Substitutions in a nanobody designed against methionine–tRNA ligase

The starting design is a 118-residue nanobody that sits on methionine–tRNA ligase mainly through its CDR2 and CDR3 loops. All structures and binding changes here are computed predictions, not experimental observations.

Target, possibly one domain of the enzyme: MEEAPVEEKKEEIPTEATYSDFAKLELKVGLVKSAEILEKSEKLLRLTVDFGTEERQVLSGIRKFYSPEDVVGKKFVFVTNLQRRKIMGLESQAMIMAAEDENGIVLLQPEKDITPGSKVC

Starting binder: EVQLVESGGGLVQPGRSLTLSCAASGFTFSSYDAGWYRQAPGKQRELVAAIFEEYKDYADSVKGRFTISRDNAKNSIYLQMNSLRPEDTALYYCARDSSVQPYAPDVWGQGTQVTVSS

Predicted structure:
């Protein structure tokens, strides 16, 4: 009896990110100073966001879930180093982070008070 | 199950036309924006055309030759590709944008191959 078992299959399909992958993102807390509806969009809010050392314009498709008054004066988590894109001729300079399930969208906030511009890790 | 299924790819000669179709299922199609992307061998995936609400945007390389359209009653988007060139050879993907960010796909189809060759 010389037939050995087929060798063990040790293939792993990598879905893991390295810390180096994660570290490519800049994530910061931002304070929404103002928010407005864009006349020609059903989906966009235009946010002015304070990151401590600078303010940025952010366009986000959250209008069907949040009104301007729902977000002004609150702090959220943003990605601040994505390639910037113009949407309807306006530059979006960060991306607000959200969670989504079958019931809709929820924005992500610091659990406790923290300085605008604080690093998220 | 959320799905996007592309069709209409093939082998064509330069200067000819193709229409790509993308059928969506498993979600309320009319609530989402969508677009077409392509990836040539050895290159990164790139935007070809996108619809955001009623606005259409195109890569510079395809302006005037390609037209994106959507039919919410059929849960579909289309890409009309005219005056095809060899550099349009790629795997073409339909994509759905996230509900909160334009040009940020969160669902992809498996792609349909377009080959433009003599």
């Amino acid at each position: 009896m010389e037939e050995a078992p087929v060798e063990e299959k040790k293939e792993e399909i990598p879905t893991e990110a390295t810390y180096s992958d994660f570290a490519k993102l800049e994530l910061k807390v931002g304070l929404v100073k103002s928010a407005e509806i864009l006349e020609k969009s059903e989906k966009l809010l235009r946010l002015t966001v304070d990151f401590g050392t600078e303010e940025r314009q952010v366009l986000s498709g959250i209008r069907k879930f949040y009104s301007p008054e729902d977000v002004v004066g609150k702090k959220f988590v943003f990605v601040t180093n994505l390639q910037r894109r113009k949407i309807m001729g306006l530059e979006s300079q960060a991306m607000i982070m959200a969670a989504e399930d079958e019931n809709g969208i929820v924005l992500l906030q610091p659990e406790k008070d923290i300085t605008p511009g604080s690093k998220v890790c | 199950e959320v799905q996007l299924v592309e069709s209409g790819g093939g082998l064509v000669q330069p200067g000819r036309s193709l229409t790509l179709s993308c059928a969506a299922s498993g979600f309320t199609f009319s609530s989402y924006d969508a677009g077409w992307y392509r990836q040539a061998p050895g290159k990164q995936r790139e935007l070809v055309a996108a619809i955001f609400e009623e606005y259409k945007d195109y890569a510079d390389s395809v302006k005037g030759r390609f037209t994106i359209s959507r039919d919410n009653a059929k849960n579909s988007i289309y890409l009309q590709m005219n005056s095809l060139r060899p550099e349009d050879t790629a795997l073409y993907y339909c994509a759905r944008d996230s509900s909160v960010q334009p040009y940020a796909p969160d669902v992809w189809g498996q792609g349909t191959q377009v080959t433009v060759s003599s």

Numbering is sequential along each chain, with no antibody scheme. CDR2 lies against the target's Lys40–Leu44 loop, Ile87 and Met88, while CDR3 pairs with the backbone of target Gly61 and reaches target Arg85 and Met95. This design is the current lead at the outset.

The first variant has tryptophan in place of Glu53 and valine in place of Tyr55, both hydrogen-bonded to the target's Lys40–Glu42 stretch. The predicted effect is strongly negative. No reliable pose emerges, suggesting that one or both original residues anchor CDR2.

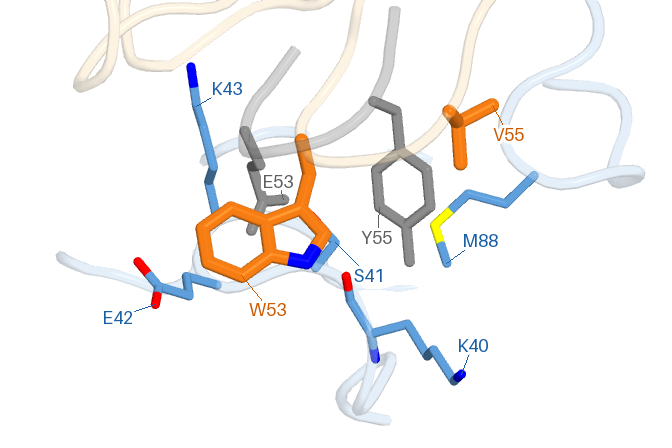
Tryptophan at 53 and valine at 55 near target Lys40, Ser41 and Met88, with old side chains gray, new ones orange and target residues blue. Only one of the repeated predictions is pictured each time, with dashes for its possible hydrogen bonds; a bond that most other predictions lack is treated as absent in the text.

Next come phenylalanine in place of Asp33, isoleucine in place of Val100 and phenylalanine in place of Tyr103, whose target partners include Lys43, Ile62 and Arg85, respectively. Predicted binding is essentially unchanged, so the lead stays. Ile100 adds packing against target Gly61 and Phe65, perhaps offsetting the loss of Asp33's salt bridge and binder Tyr55's hydrogen bond.

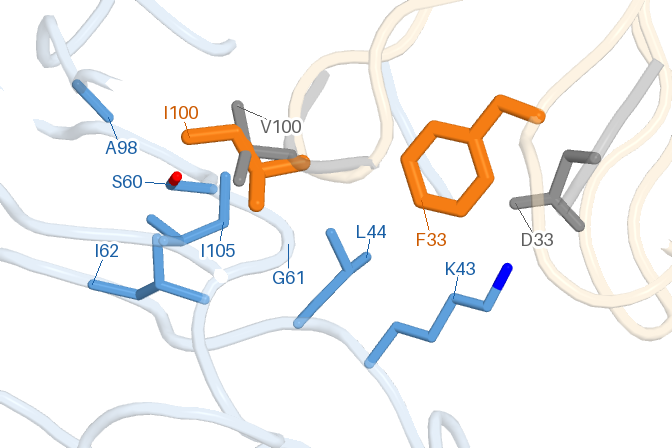
Isoleucine at 100 and phenylalanine at 33, with target Lys43, Leu44 and Ile62.

Tyrosine in place of Asp33 and arginine in place of Ser99 alter the polar links to target Lys43 and Glu100. The calculation disfavors them. Arg99 forms a salt bridge with Glu100, but the one to Lys43 disappears, and a shift pulls binder Phe52 off target Lys43 and Leu44, plausibly outweighing the gain.

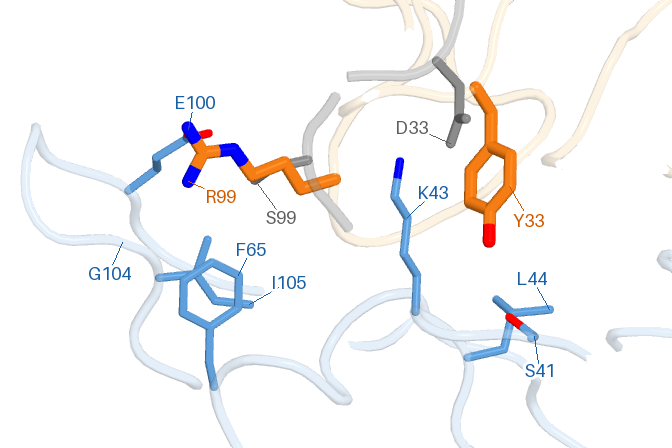
Arginine at 99 and tyrosine at 33, with target Lys43 and Glu100.

Another variant puts asparagine in place of Tyr32, phenylalanine in place of Tyr55 and tryptophan in place of Gln101. The tyrosines hydrogen-bond to target Glu100 and Lys40; the glutamine touches target Met95. Predicted binding is reduced. Trp101 packs broadly, but the binder moves and both tyrosine bonds vanish, which extra bulk apparently cannot repay.

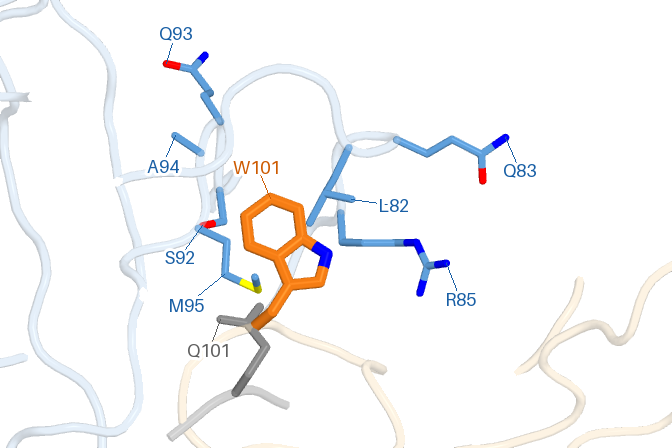
Tryptophan at 101 among target Leu82, Arg85 and Met95.

Glycine goes in place of both Ser31, which grazes target Lys43, and Phe52, which covers target Lys43, Leu44 and Ile87. This is predicted to be harmful. The packing is gone and binder Glu53 loses its hydrogen bonds as the pose shifts, so the ring may help position its neighbor.

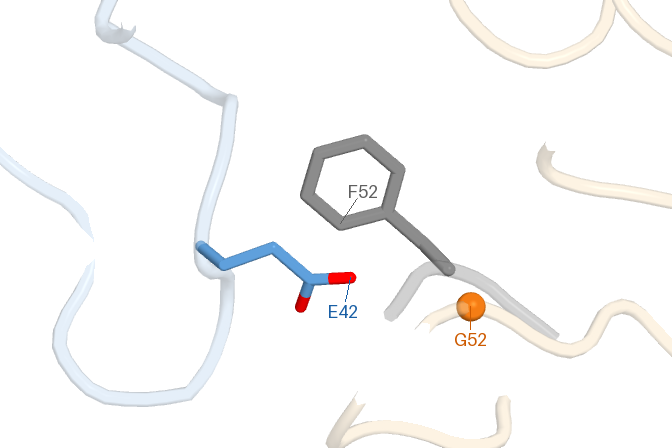
Glycine at 52 near target Glu42, with the old binder overlaid on the new pose.

Isoleucine in place of Val100, which touches target Ile62 and Ile105, now comes with leucine in place of Ala104, which has no stable partner. The pair is predicted to boost binding and enters the current lead. Ile100 keeps the backbone bond to target Gly61 and reaches Phe65, while Leu104 meets target Met95. Both probably bury more hydrophobic surface.

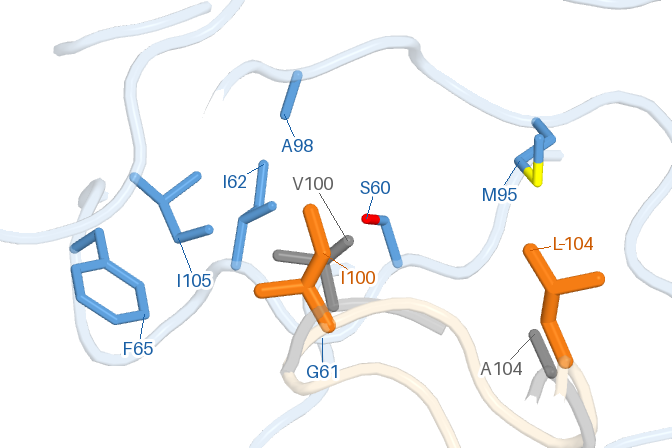
Isoleucine at 100 and leucine at 104, with target Ile62, Phe65 and Met95.

Onto that go isoleucine in place of Phe52, glutamate in place of Asp57 and tyrosine in place of Ser99. Phe52 spans target Lys43, Leu44, Ile87 and Met88, Asp57 lacks a steady partner, and Ser99 bonds to target Glu100. Predicted binding improves, and all three are carried forward. In a shifted pose, Ile52 retains Ile87, Glu57 brushes target Lys86, and Tyr99 lies against target Phe65 and Lys43, hydrogen-bonding to the latter through its backbone. Binder Tyr103 also gains a bond to the Lys86 backbone, so the benefit may reflect the overall reseating.

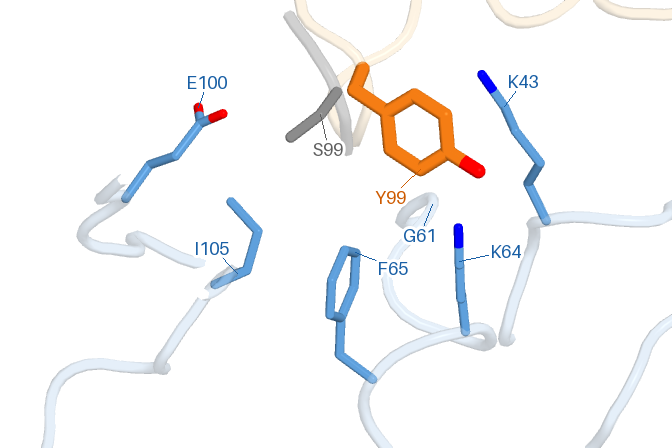
Tyrosine at 99 with target Lys43, Phe65 and Glu100.

The next variant has valine in place of Ile100, beside target Ile62 and Phe65, and tyrosine in place of Pro102, on target Ile87. It is predicted to diminish binding. Val100 keeps the same partners and Tyr102 gains some, so contacts do not explain this; proline's rigidity may matter.

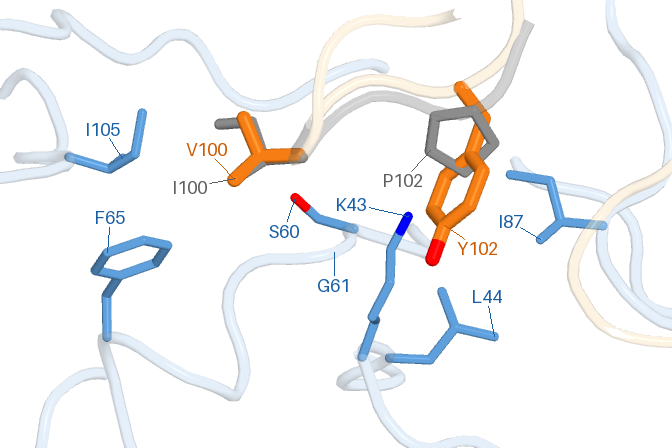
Valine at 100 and tyrosine at 102, with target Gly61, Phe65 and Ile87.

Glutamine in place of Glu57, which skims target Lys86, accompanies phenylalanine in place of Gln101, which now touches target Met95 and hydrogen-bonds to the Ile96 backbone. The calculation strongly disfavors this. Phe101 contacts both residues but cannot make the bond, a likely cost.

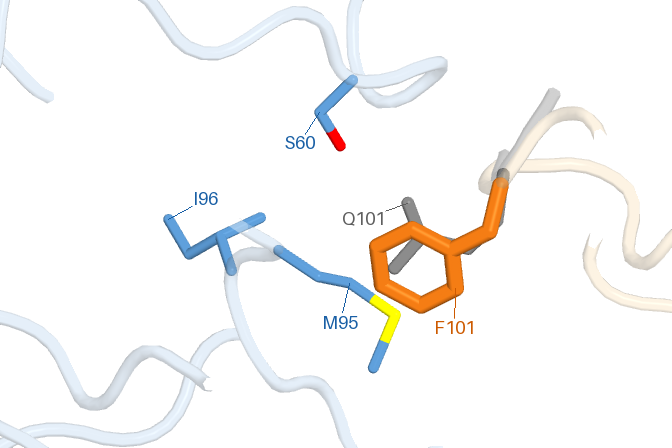
Phenylalanine at 101 beside target Met95 and Ile96.

Leucine in place of Phe29, away from the interface, joins serine in place of Gln101 and phenylalanine in place of Tyr103, which bond to the target backbone at Ile96 and Lys86. The predicted effect is negative. Much of the packing survives but both bonds go, presumably because serine is too short and phenylalanine lacks the hydroxyl.

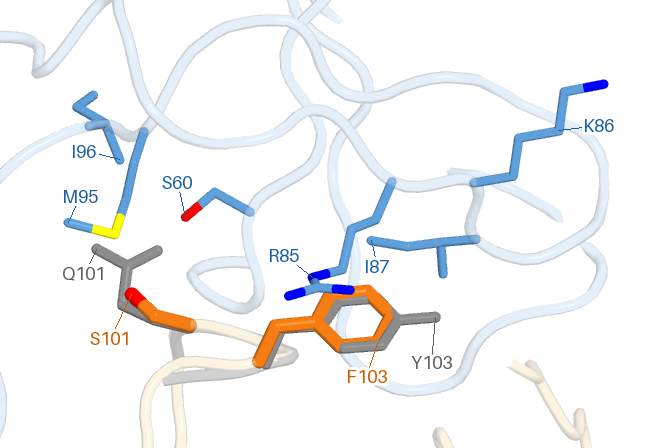
Phenylalanine at 103 and serine at 101, with target Lys86 and Ile96.

Valine in place of Tyr32, by now without a steady contact, is paired with tryptophan in place of Tyr55, which rests on target Met88. The calculation favors the pair, and it joins the current lead. Val32 stays out of contact, whereas Trp55 spans target Lys40, Ser41 and Met88, making the wider ring the likelier contributor, though it is not tested alone.

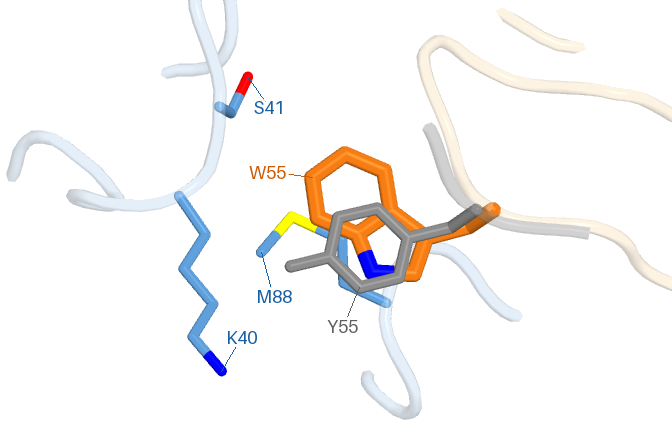
Tryptophan at 55 with target Lys40, Ser41 and Met88.

Leucine is then tried in place of both Tyr99, on target Lys43 and Phe65, and Ile100, along target Ser60–Ile62. Predicted binding is reduced. Leu99 loses Lys43, and Leu100 loses a backbone hydrogen bond to Ser60 and packing against Gly61. Shape seems to matter beyond hydrophobicity.

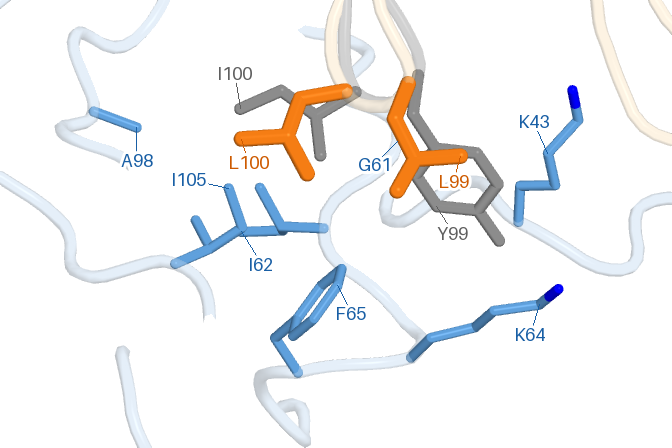
Leucines at 99 and 100, with target Lys43, Gly61 and Phe65.

Arginine in place of Ile52 and glutamate in place of Tyr103 change two residues touching target Ile87. They are predicted to be very harmful. The pose moves, Arg52 finds no stable partner and Glu103 only grazes target Arg85. Charges are probably poor substitutes for packing here, even beside a basic residue.

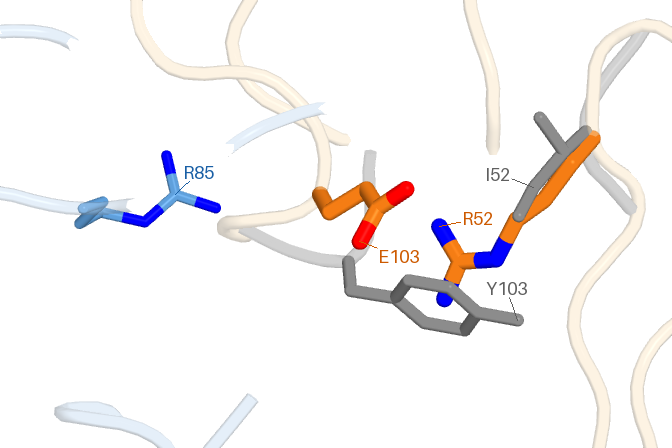
Glutamate at 103 and arginine at 52, with target Arg85 and the old binder overlaid on the new pose.

With lysine in place of Glu57, now against target Lys86, and aspartate in place of Gln101, bonded to target Ile96, predicted binding is sharply reduced. Asp101 gains a salt bridge to target Arg85 but loses the Ile96 bond as the binder shifts. Lys57 leaves Lys86, possibly through charge repulsion.

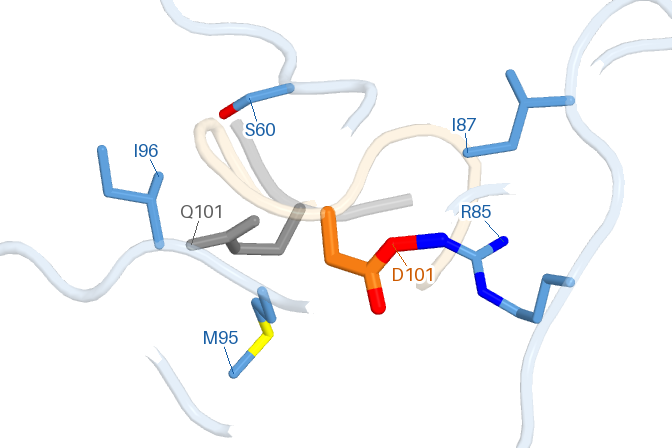
Aspartate at 101 with target Arg85, Met95 and Ile96.

Leucine in place of Gln101 and tyrosine in place of Leu104 change two neighbors of target Met95. The predicted effect is strongly negative. Both still touch Met95, and Tyr104 adds target Leu82, so the missing bond to target Ile96 is again a suspect.

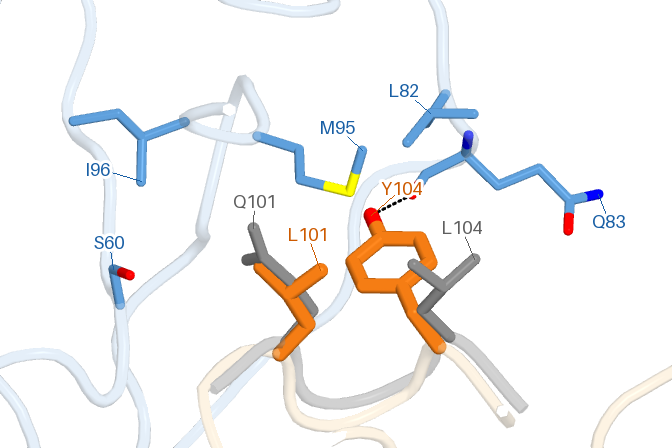
Leucine at 101 and tyrosine at 104, with target Leu82, Met95 and Ile96.

In CDR2, tyrosine goes in place of Glu53, hydrogen-bonded to target Ser41 and the Glu42 backbone, and phenylalanine in place of Trp55, across target Lys40, Ser41 and Met88. This is predicted to diminish binding greatly. In the altered pose, Tyr53 packs without either bond and Phe55 keeps only Met88. Glutamate's bonds may be worth its proximity to the like-charged Glu42.

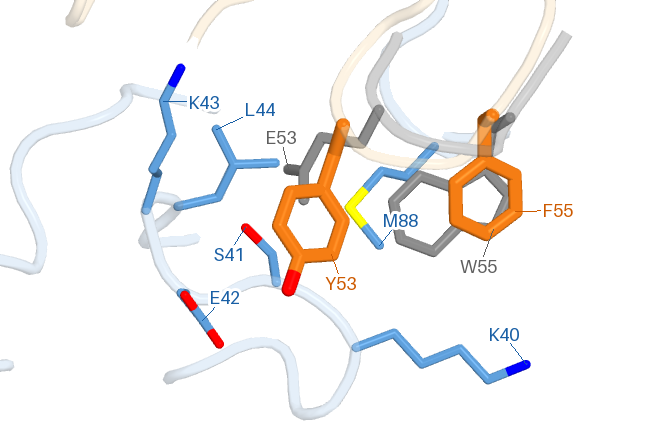
Tyrosine at 53 and phenylalanine at 55, with target Ser41, Glu42 and Met88.

Phenylalanine in place of Tyr99, on target Lys43 and Phe65, comes with valine in place of Gln101, on target Met95 and Ile96. The calculation heavily disfavors them. Phe99 keeps its backbone bond but packs against target Lys64 and Phe65. Val101 lacks the Ile96 bond and binder Leu104 slips off Met95, both plausible costs.

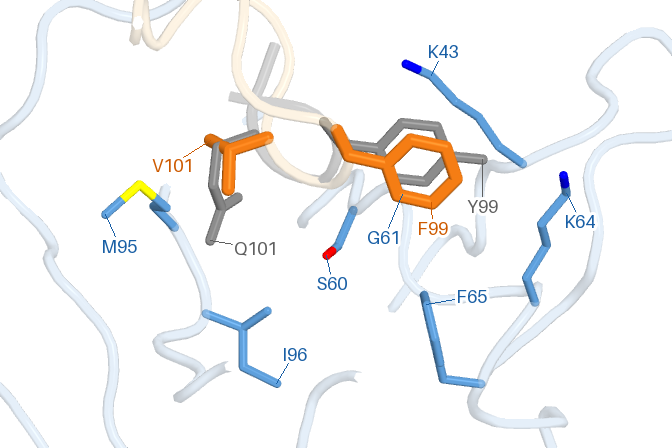
Phenylalanine at 99 and valine at 101, with target Lys64, Phe65 and Ile96.

Another variant has asparagine in place of Trp55, aspartate in place of Glu57 and leucine in place of Tyr103, which together cover target Lys40, Ser41 and Arg85–Met88. It is predicted to be very harmful. Asn55 retains only Met88, Asp57 scarcely reaches Lys86 and Leu103 retains only Arg85, suggesting that the smaller side chains cannot span this surface.

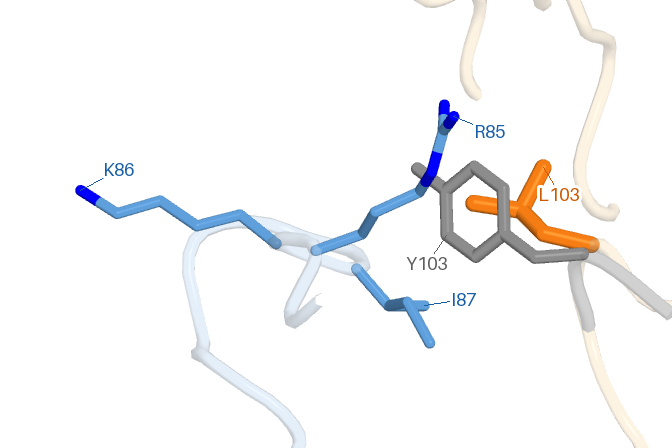
Leucine at 103 with target Arg85, Lys86 and Ile87.

The best design overall carries Val32, Ile52, Trp55, Glu57, Tyr99, Ile100 and Leu104. Its modelled interface is confident, and its predicted binding is greatly improved over the start.

Final binder: EVQLVESGGGLVQPGRSLTLSCAASGFTFSSVDAGWYRQAPGKQRELVAAIIEEWKEYADSVKGRFTISRDNAKNSIYLQMNSLRPEDTALYYCARDSYIQPYLPDVWGQGTQVTVSS

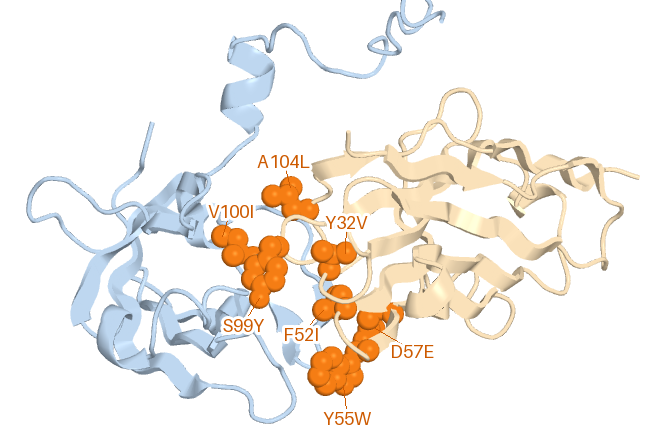
The final complex, with the target pale blue, the binder pale orange and side chains that differ from the start as orange spheres.

Against this target, the predictions favor added packing that preserves hydrogen bonds to the target backbone, although no substitution is tested singly. In CDR3, that means tyrosine at 99 against target Lys43 and Phe65, isoleucine at 100 against target Gly61, Ile62, Phe65 and Ile105, proline at 102, and leucine at 104 on target Met95. Binder Gln101 and Tyr103 supply polar tips for the target backbone at Ile96 and Lys86, and every variant replacing Gln101 is disfavored.

Elsewhere, the favored binder has Asp33 and Glu57 facing target Lys43 and Lys86, hydrophobic Ile52 on target Ile87, Glu53 bonding to target Ser41 and Glu42, and a broad ring at 55 between target Lys40 and Met88. The predictions argue against glycine or arginine at 52, smaller side chains at 55, nonaromatic residues at 103, and trading the hydrogen bonds at 53 or 101 for bulk or a new salt bridge.